Interviewer: The target is endoribonuclease YbeY: MLRPDTISIINQTKGKLPRLPFANIKDKILGKKYELSIVFLEDKEIKKINKKYRGKNKPTNVLSFSLAENSGEILLAPDVIKKEAPKFGMNIKNFTGFLIIHGMLHLLGFDHGSTMEAKEEKWKKYFHIK

The starting antibody Fv, numbered sequentially along each chain, is: VH: QVQLQESGPGLVAPSQSLSITCTVSGFSLSKAVFNWVRQPPGKGLEWLGMILRKGPTMYNSALKSRLSISKDNSKSQVFLKMNSLHTDDTARYYCARDGYNSFKYWGQGTTVTVSS VL: DIVLTQSPASLSASVGETVTITCRASGNVDIINAWYQQKQGKSPQLLVYYNNKLEDGVPSRFSGSGSGTQYSLKINSLQPDDFGSYYCQHSLIINVTFGGGTKLEIK

Modelled complex:
Amino acid sequence: MLRPDTISIINQTKGKLPRLPFANIKDKILGKKYELSIVFLEDKEIKKINKKYRGKNKPTNVLSFSLAENSGEILLAPDVIKKEAPKFGMNIKNFTGFLIIHGMLHLLGFDHGSTMEAKEEKWKKYFHIK
Amino acid sequence: QVQLQESGPGLVAPSQSLSITCTVSGFSLSKAVFNWVRQPPGKGLEWLGMILRKGPTMYNSALKSRLSISKDNSKSQVFLKMNSLHTDDTARYYCARDGYNSFKYWGQGTTVTVSS
Amino acid sequence: DIVLTQSPASLSASVGETVTITCRASGNVDIINAWYQQKQGKSPQLLVYYNNKLEDGVPSRFSGSGSGTQYSLKINSLQPDDFGSYYCQHSLIINVTFGGGTKLEIK
Repeated sequence: MLRPDTISIINQTKGKLPRLPFANIKDKILGKKYELSIVFLEDKEIKKINKKYRGKNKPTNVLSFSLAENSGEILLAPDVIKKEAPKFGMNIKNFTGFLIIHGMLHLLGFDHGSTMEAKEEKWKKYFHIK
Repeated sequence: QVQLQESGPGLVAPSQSLSITCTVSGFSLSKAVFNWVRQPPGKGLEWLGMILRKGPTMYNSALKSRLSISKDNSKSQVFLKMNSLHTDDTARYYCARDGYNSFKYWGQGTTVTVSS
Repeated sequence: DIVLTQSPASLSASVGETVTITCRASGNVDIINAWYQQKQGKSPQLLVYYNNKLEDGVPSRFSGSGSGTQYSLKINSLQPDDFGSYYCQHSLIINVTFGGGTKLEIK
């Protein structure tokens, strides 16, 4: 099956990407016409972006950027995810899946709060992300 | 129709600052990312920086200490400022709208000459 | 940051010929590759985005292809109006860059 031409997945790290249904998650949450780029970055690279975007001089696990009404970019830091996953009681694969859902909900315009948390739980259950 | 039009000073002395305005019509500034690109005479395209929908900026790392991008949504204008000009900053300066990881809309560009 | 190496730097060809311009990325850019045509004295015009999608109004004799780190723009049946410069591009928030350009001269 060919990957939809509305998703791009770019690994700029030396590690392997977790096996997740990125395209299916994107299609269900954002819709088939939404154009999404998911980029996996080294800690230092995402730290630079986090400083520029949010004024915080430290690595973060995920950043999302809406580029246009139906276009966005999600940045992930696998090494930060690896360090933080135990704190959330999740393995690396499941925590990555959760952060991608989280990032997509931000692209839809949700902010942290009970509404977003409810949608996160719904999609975690749908995609079997413990 | 979406239109972008750059206006700038034309001739500027070295060590001074450059200010260019991109006036946008047919589109709200809050709905897209805007980029600045320059092209020295006879040379290739060089990306300078962008301003995101919500206002944060990203810059070409080689030039970031001298660049400032801002916008005014109420005036439909995007601004480029470059400090400490050198003669090799002589170029045609373009603004462009990002979308779908490409630049579909470009202004006609404005030529800036840095000379004594 | 991704660096795009475009080749050839210049190319001469006759009307009716088919030419191919290449763009090599220093890392995997997946489908995030675009091509622009710039006629002398004019602004760049988008030809191809997302690797192989043709922008509206661009003649079908233009086509993009590639994957991973190697990308090409092919122009079939060259016309006199095709002379000018061509640029590849990679554009993400984390990195926007252009190739060095290819000057296409019509014999």

Designer: All structures and binding effects here are computed predictions, not laboratory measurements.

Interviewer: The first candidate has tryptophan in place of heavy Arg53. What happens?

Designer: The arginine lies along target Ser66, Leu67 and Ala68, hydrogen-bonding to Ser66 and the Ala68 backbone. Tryptophan is predicted to improve binding and joins the reference. It bonds to target Ser66, pairs backbones with Leu67 and reaches Glu69, which heavy Lys31 now meets too. Its broad ring probably suits this strand well enough to offset contacts lost at target Tyr53 and Phe65.

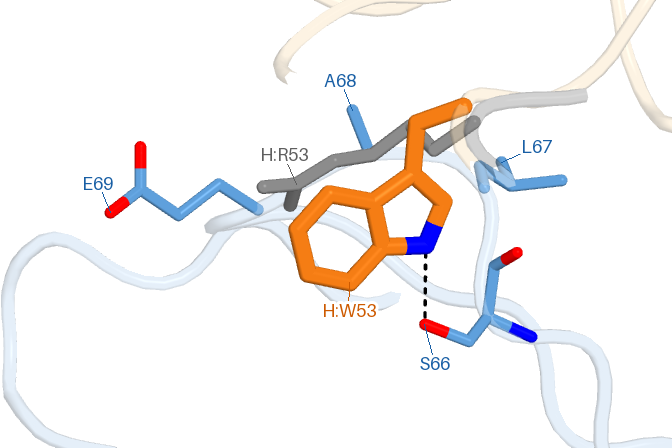
Tryptophan (orange) in place of heavy Arg53 (gray), with target Ser66 through Glu69 (blue). Each close-up shows one of several predicted models, with close polar atoms joined by dashes; the text goes by what most predictions agree on, which may be fewer bonds.

Interviewer: And glutamate in place of light Tyr50?

Designer: The tyrosine rests against target Asp5 and hydrogen-bonds to Glu35. This candidate ranks far worse. Glutamate loses those contacts and puts a negative charge near Asp5, which likely repels it.

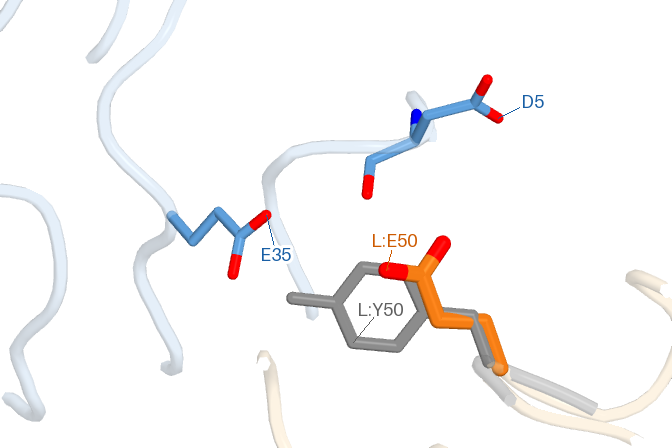
Glutamate in place of light Tyr50, with target Asp5 and Glu35.

Interviewer: What about arginine in place of light Ile31, which touches target Ser8?

Designer: It ranks about level, so isoleucine stays. Arginine only grazes target Arg3, Pro4, Asp5 and Ser8, and light Asp30 loses its bond to the target's Ile9 backbone. The longer side chain apparently finds no useful partner.

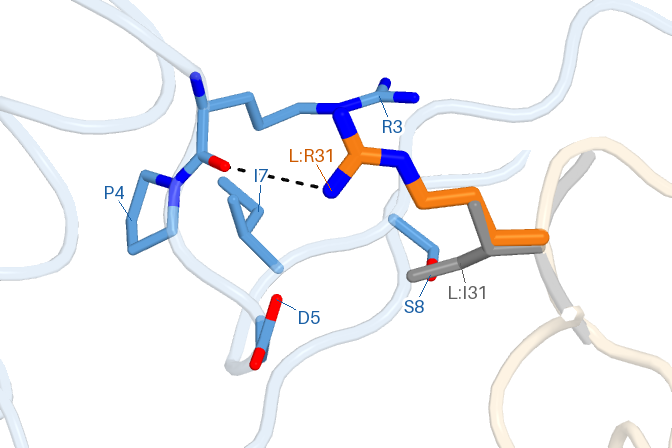
Arginine in place of light Ile31, with target Arg3, Asp5 and Ser8.

Interviewer: Phenylalanine in place of light Asp30?

Designer: The aspartate forms a salt bridge with target Arg3 and hydrogen-bonds to Ser8 and the Ile9 backbone. The mutation is predicted to impair binding. The ring meets target Ile10 and Gln12, while the antibody shifts and loses contact around Glu73. Nonpolar bulk seems a poor substitute for those polar bonds.

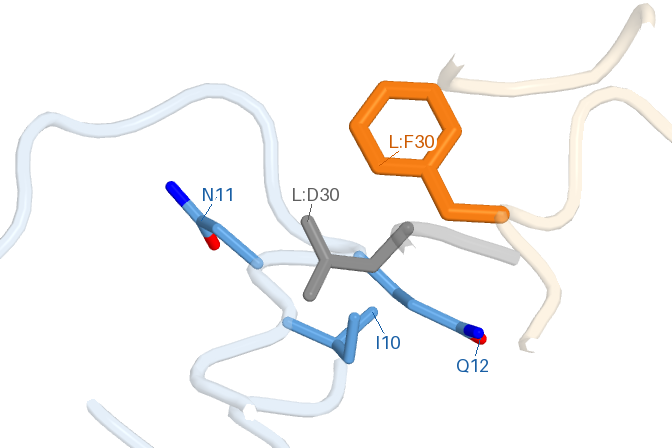
Phenylalanine in place of light Asp30, with target Ile10, Asn11 and Gln12.

Interviewer: How does tyrosine fare in place of heavy Trp53, which spans target Ser66 through Glu69?

Designer: It ranks far worse. Tyrosine still bonds to target Ser66 and touches Leu67, but gives up Ala68, Glu69 and the backbone bonds. Being aromatic appears insufficient; tryptophan's size and shape probably matter.

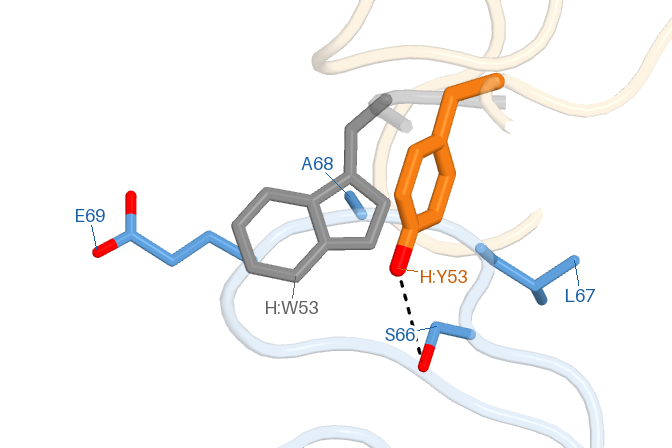
Tyrosine in place of heavy Trp53, with target Ser66 through Glu69.

Interviewer: And leucine in place of light Ile94?

Designer: Isoleucine nestles against target Leu41, Ile49 and Leu75. Leucine ranks worse. It moves to target Tyr53 and Phe65, its backbone bonding to Glu73, while light Ile93 trades target Phe65 and Leu67 for Val39 and Leu41. The different branching may rearrange the loop into a poorer fit in this reference.

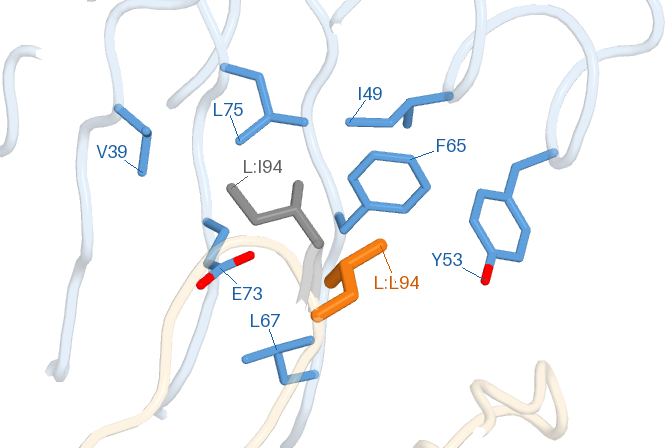
Leucine in place of light Ile94, with target Ile49, Tyr53, Phe65 and Glu73.

Interviewer: What comes of tyrosine in place of heavy Lys31?

Designer: The lysine holds target Glu69 through a salt bridge and a backbone hydrogen bond. Tyrosine is predicted to impair binding greatly. It merely brushes target Leu67, and heavy Trp53 loses bonds to target Ser66 and Leu67. Losing the charge pair likely loosens this region.

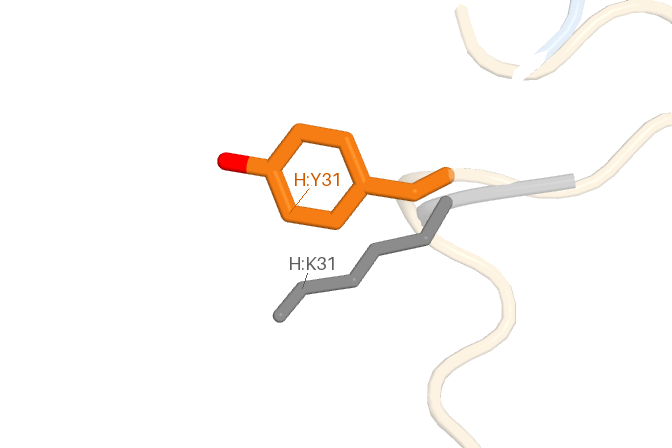
Tyrosine in place of heavy Lys31, with no target residue near enough to draw.

Interviewer: And isoleucine in place of heavy Lys31, that same partner of target Glu69?

Designer: This also ranks far worse, with only glancing contact at target Ala68 and Glu69. Neither uncharged replacement holds Glu69, suggesting that lysine's charge and reach matter.

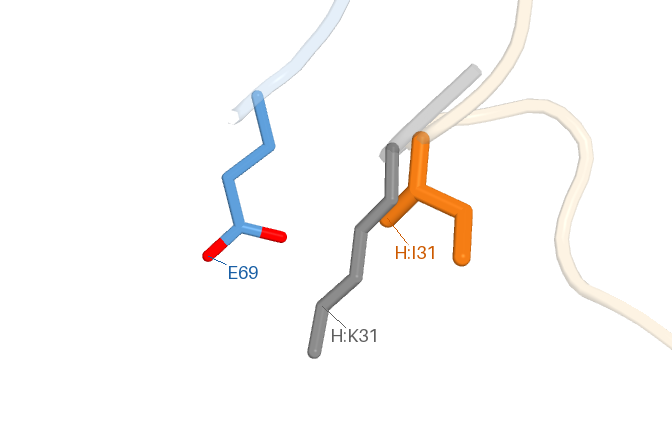
Isoleucine in place of heavy Lys31, with target Glu69.

Interviewer: Tyrosine in place of light Leu92?

Designer: Leucine sits against target Ile10, Val39 and Glu73. The candidate ranks far worse. Tyrosine exchanges target Glu73 for Leu41, and light Ile94 loses target Leu75. The ring may be too bulky for the loop to settle as before.

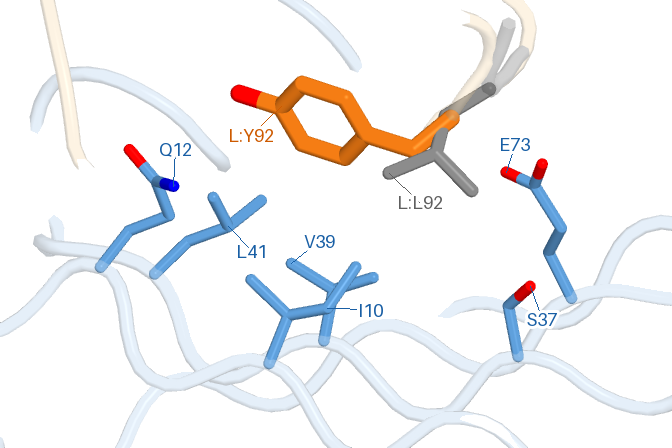
Tyrosine in place of light Leu92, with target Ile10, Val39, Leu41 and Glu73.

Interviewer: What about glutamate in place of heavy Pro56?

Designer: Proline has no consistent contact with the target in the reference. The mutation is predicted to improve binding and is carried forward. Glutamate forms a salt bridge with target Arg54 and leans on Phe65, so the gain plausibly comes from pairing with an available positive charge.

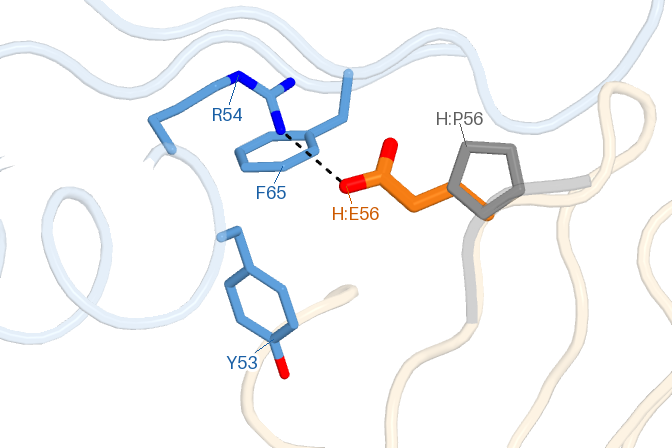
Glutamate in place of heavy Pro56, with target Tyr53, Arg54 and Phe65.

Interviewer: On this new reference, what does leucine in place of light Ile94 do?

Designer: Here isoleucine touches only target Ile49. The ranking is essentially unchanged, and isoleucine is kept. Leucine again meets target Tyr53 and Phe65 and bonds through its backbone to Glu73. This time light Ile93 retains target Phe65, which may help explain the milder result.

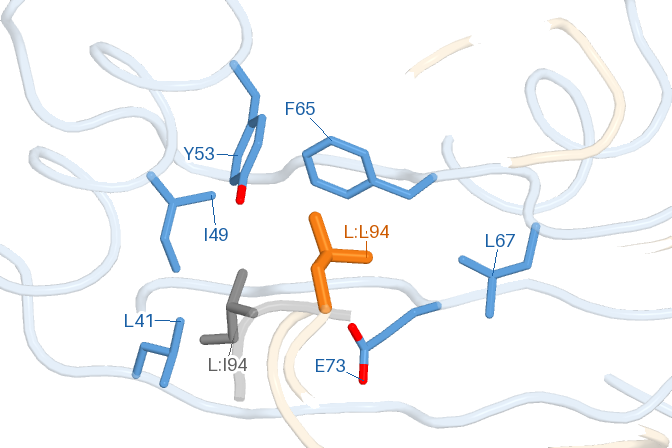
Leucine in place of light Ile94, with target Ile49, Tyr53, Phe65 and Glu73.

Interviewer: Lysine in place of heavy Met58?

Designer: Methionine lies against the rings of target Tyr53 and Phe65. With lysine, the candidate ranks worse. Only the Tyr53 contact survives, and a charged tip probably suits this aromatic patch less well than nonpolar methionine does.

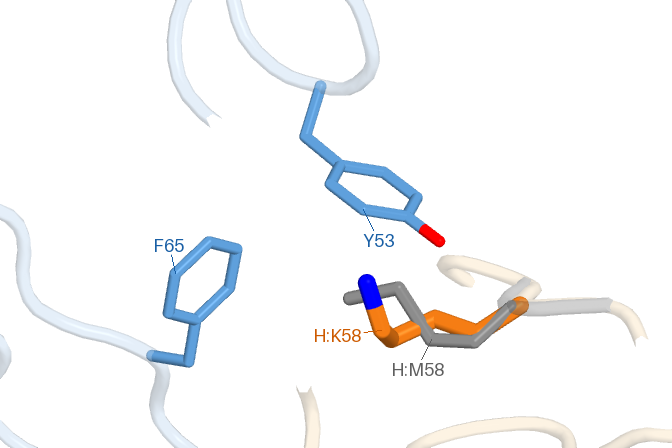
Lysine in place of heavy Met58, with target Tyr53 and Phe65.

Interviewer: And leucine in place of heavy Phe103, which has no lasting contact with the target?

Designer: Predicted binding stays about the same, and the reference stands. Leucine does not engage the target either, which likely explains the indifference.

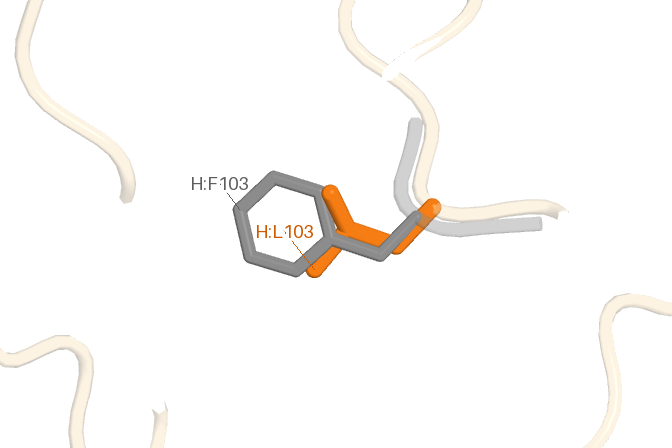
Leucine in place of heavy Phe103, with no target residue near enough to draw.

Interviewer: How about methionine in place of heavy Glu56?

Designer: Glutamate pairs with target Arg54 and touches Phe65. Methionine is predicted to impair binding. It contacts target Tyr53 and Phe65, but the salt bridge disappears, as does the backbone bond from heavy Tyr100 to target Glu35. Charge seems worth more here than added nonpolar contact.

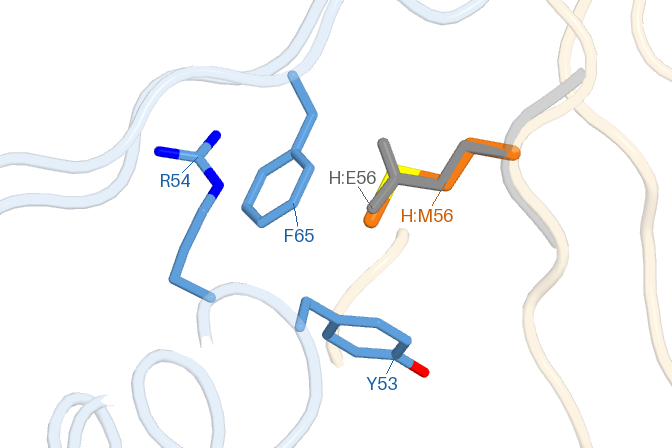
Methionine in place of heavy Glu56, with target Tyr53, Arg54 and Phe65.

Interviewer: Methionine in place of light Ile94, the neighbor of target Ile49?

Designer: That ranks worse. Methionine turns to target Phe65 and Leu67, its backbone bonding to Glu73, while light Ile93 leaves those nonpolar residues for target Leu41 and Ile49. Both unfavorable candidates at this position pull light Ile93 off target Phe65, so that displacement may be the cost.

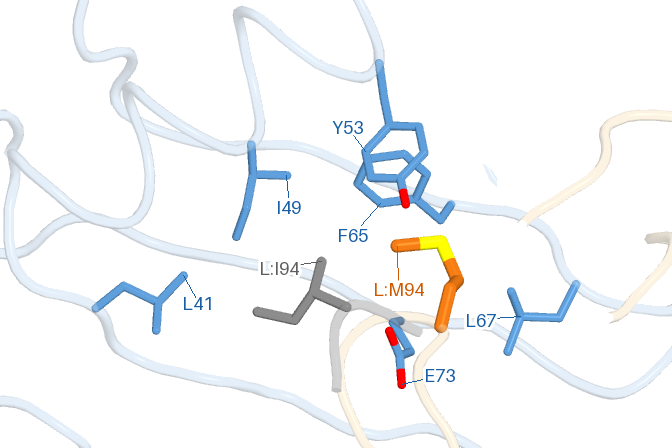
Methionine in place of light Ile94, with target Ile49, Phe65, Leu67 and Glu73.

Interviewer: And isoleucine in place of heavy Val33?

Designer: Valine rests on target Leu67. The mutation is predicted to impair binding. Isoleucine touches the same residue, so its own contacts do not explain the result, although heavy Tyr100 loses its backbone bond to target Glu35.

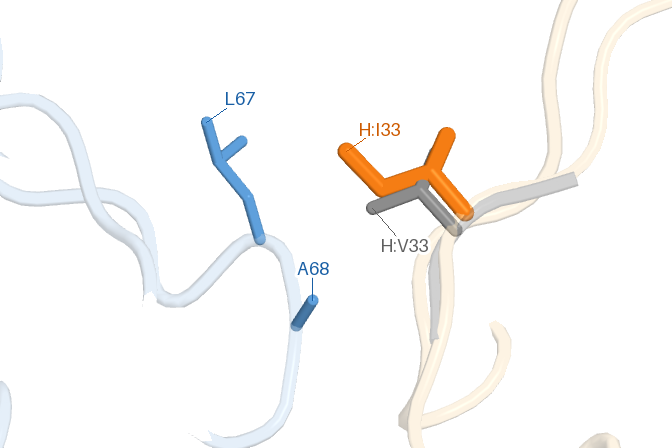
Isoleucine in place of heavy Val33, with target Leu67 and Ala68.

Interviewer: Which candidate is best overall?

Designer: The one with tryptophan in place of heavy Arg53 and glutamate in place of heavy Pro56. It ranks far better than the start, with a confidently predicted interface: VH: QVQLQESGPGLVAPSQSLSITCTVSGFSLSKAVFNWVRQPPGKGLEWLGMILWKGETMYNSALKSRLSISKDNSKSQVFLKMNSLHTDDTARYYCARDGYNSFKYWGQGTTVTVSS VL: DIVLTQSPASLSASVGETVTITCRASGNVDIINAWYQQKQGKSPQLLVYYNNKLEDGVPSRFSGSGSGTQYSLKINSLQPDDFGSYYCQHSLIINVTFGGGTKLEIK

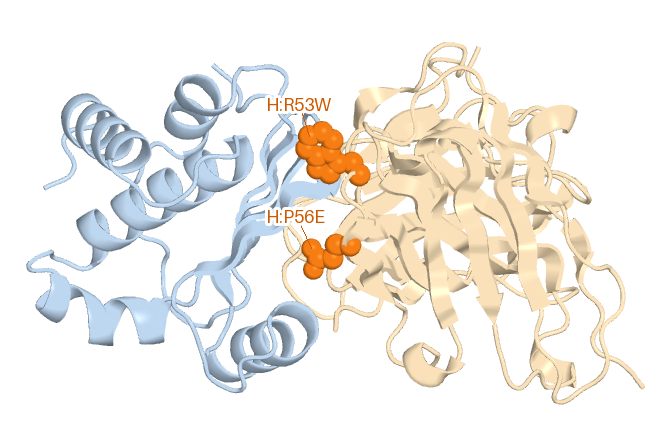
The final complex, with the target pale blue, the antibody pale orange, and heavy Trp53 and Glu56 as orange spheres.

Interviewer: So what does this target want from a binder?

Designer: On the heavy chain, the predictions favor tryptophan at 53 along target Ser66 through Glu69, a positive lysine at 31 near target Glu69, and a negative glutamate at 56 facing target Arg54. They also prefer small valine at 33 and nonpolar methionine at 58.

On the light chain, they favor Asp30 and Tyr50 for polar bonds near the target's N-terminus, and the branched, nonpolar Leu92, Ile93 and Ile94 across target Val39, Ile49, Phe65 and Leu67.

They disfavor negative charge beside target Asp5, aromatic rings at light 30 or 92, lysine at heavy 58, and mutations that break the charge pairs or dislodge light Ile93.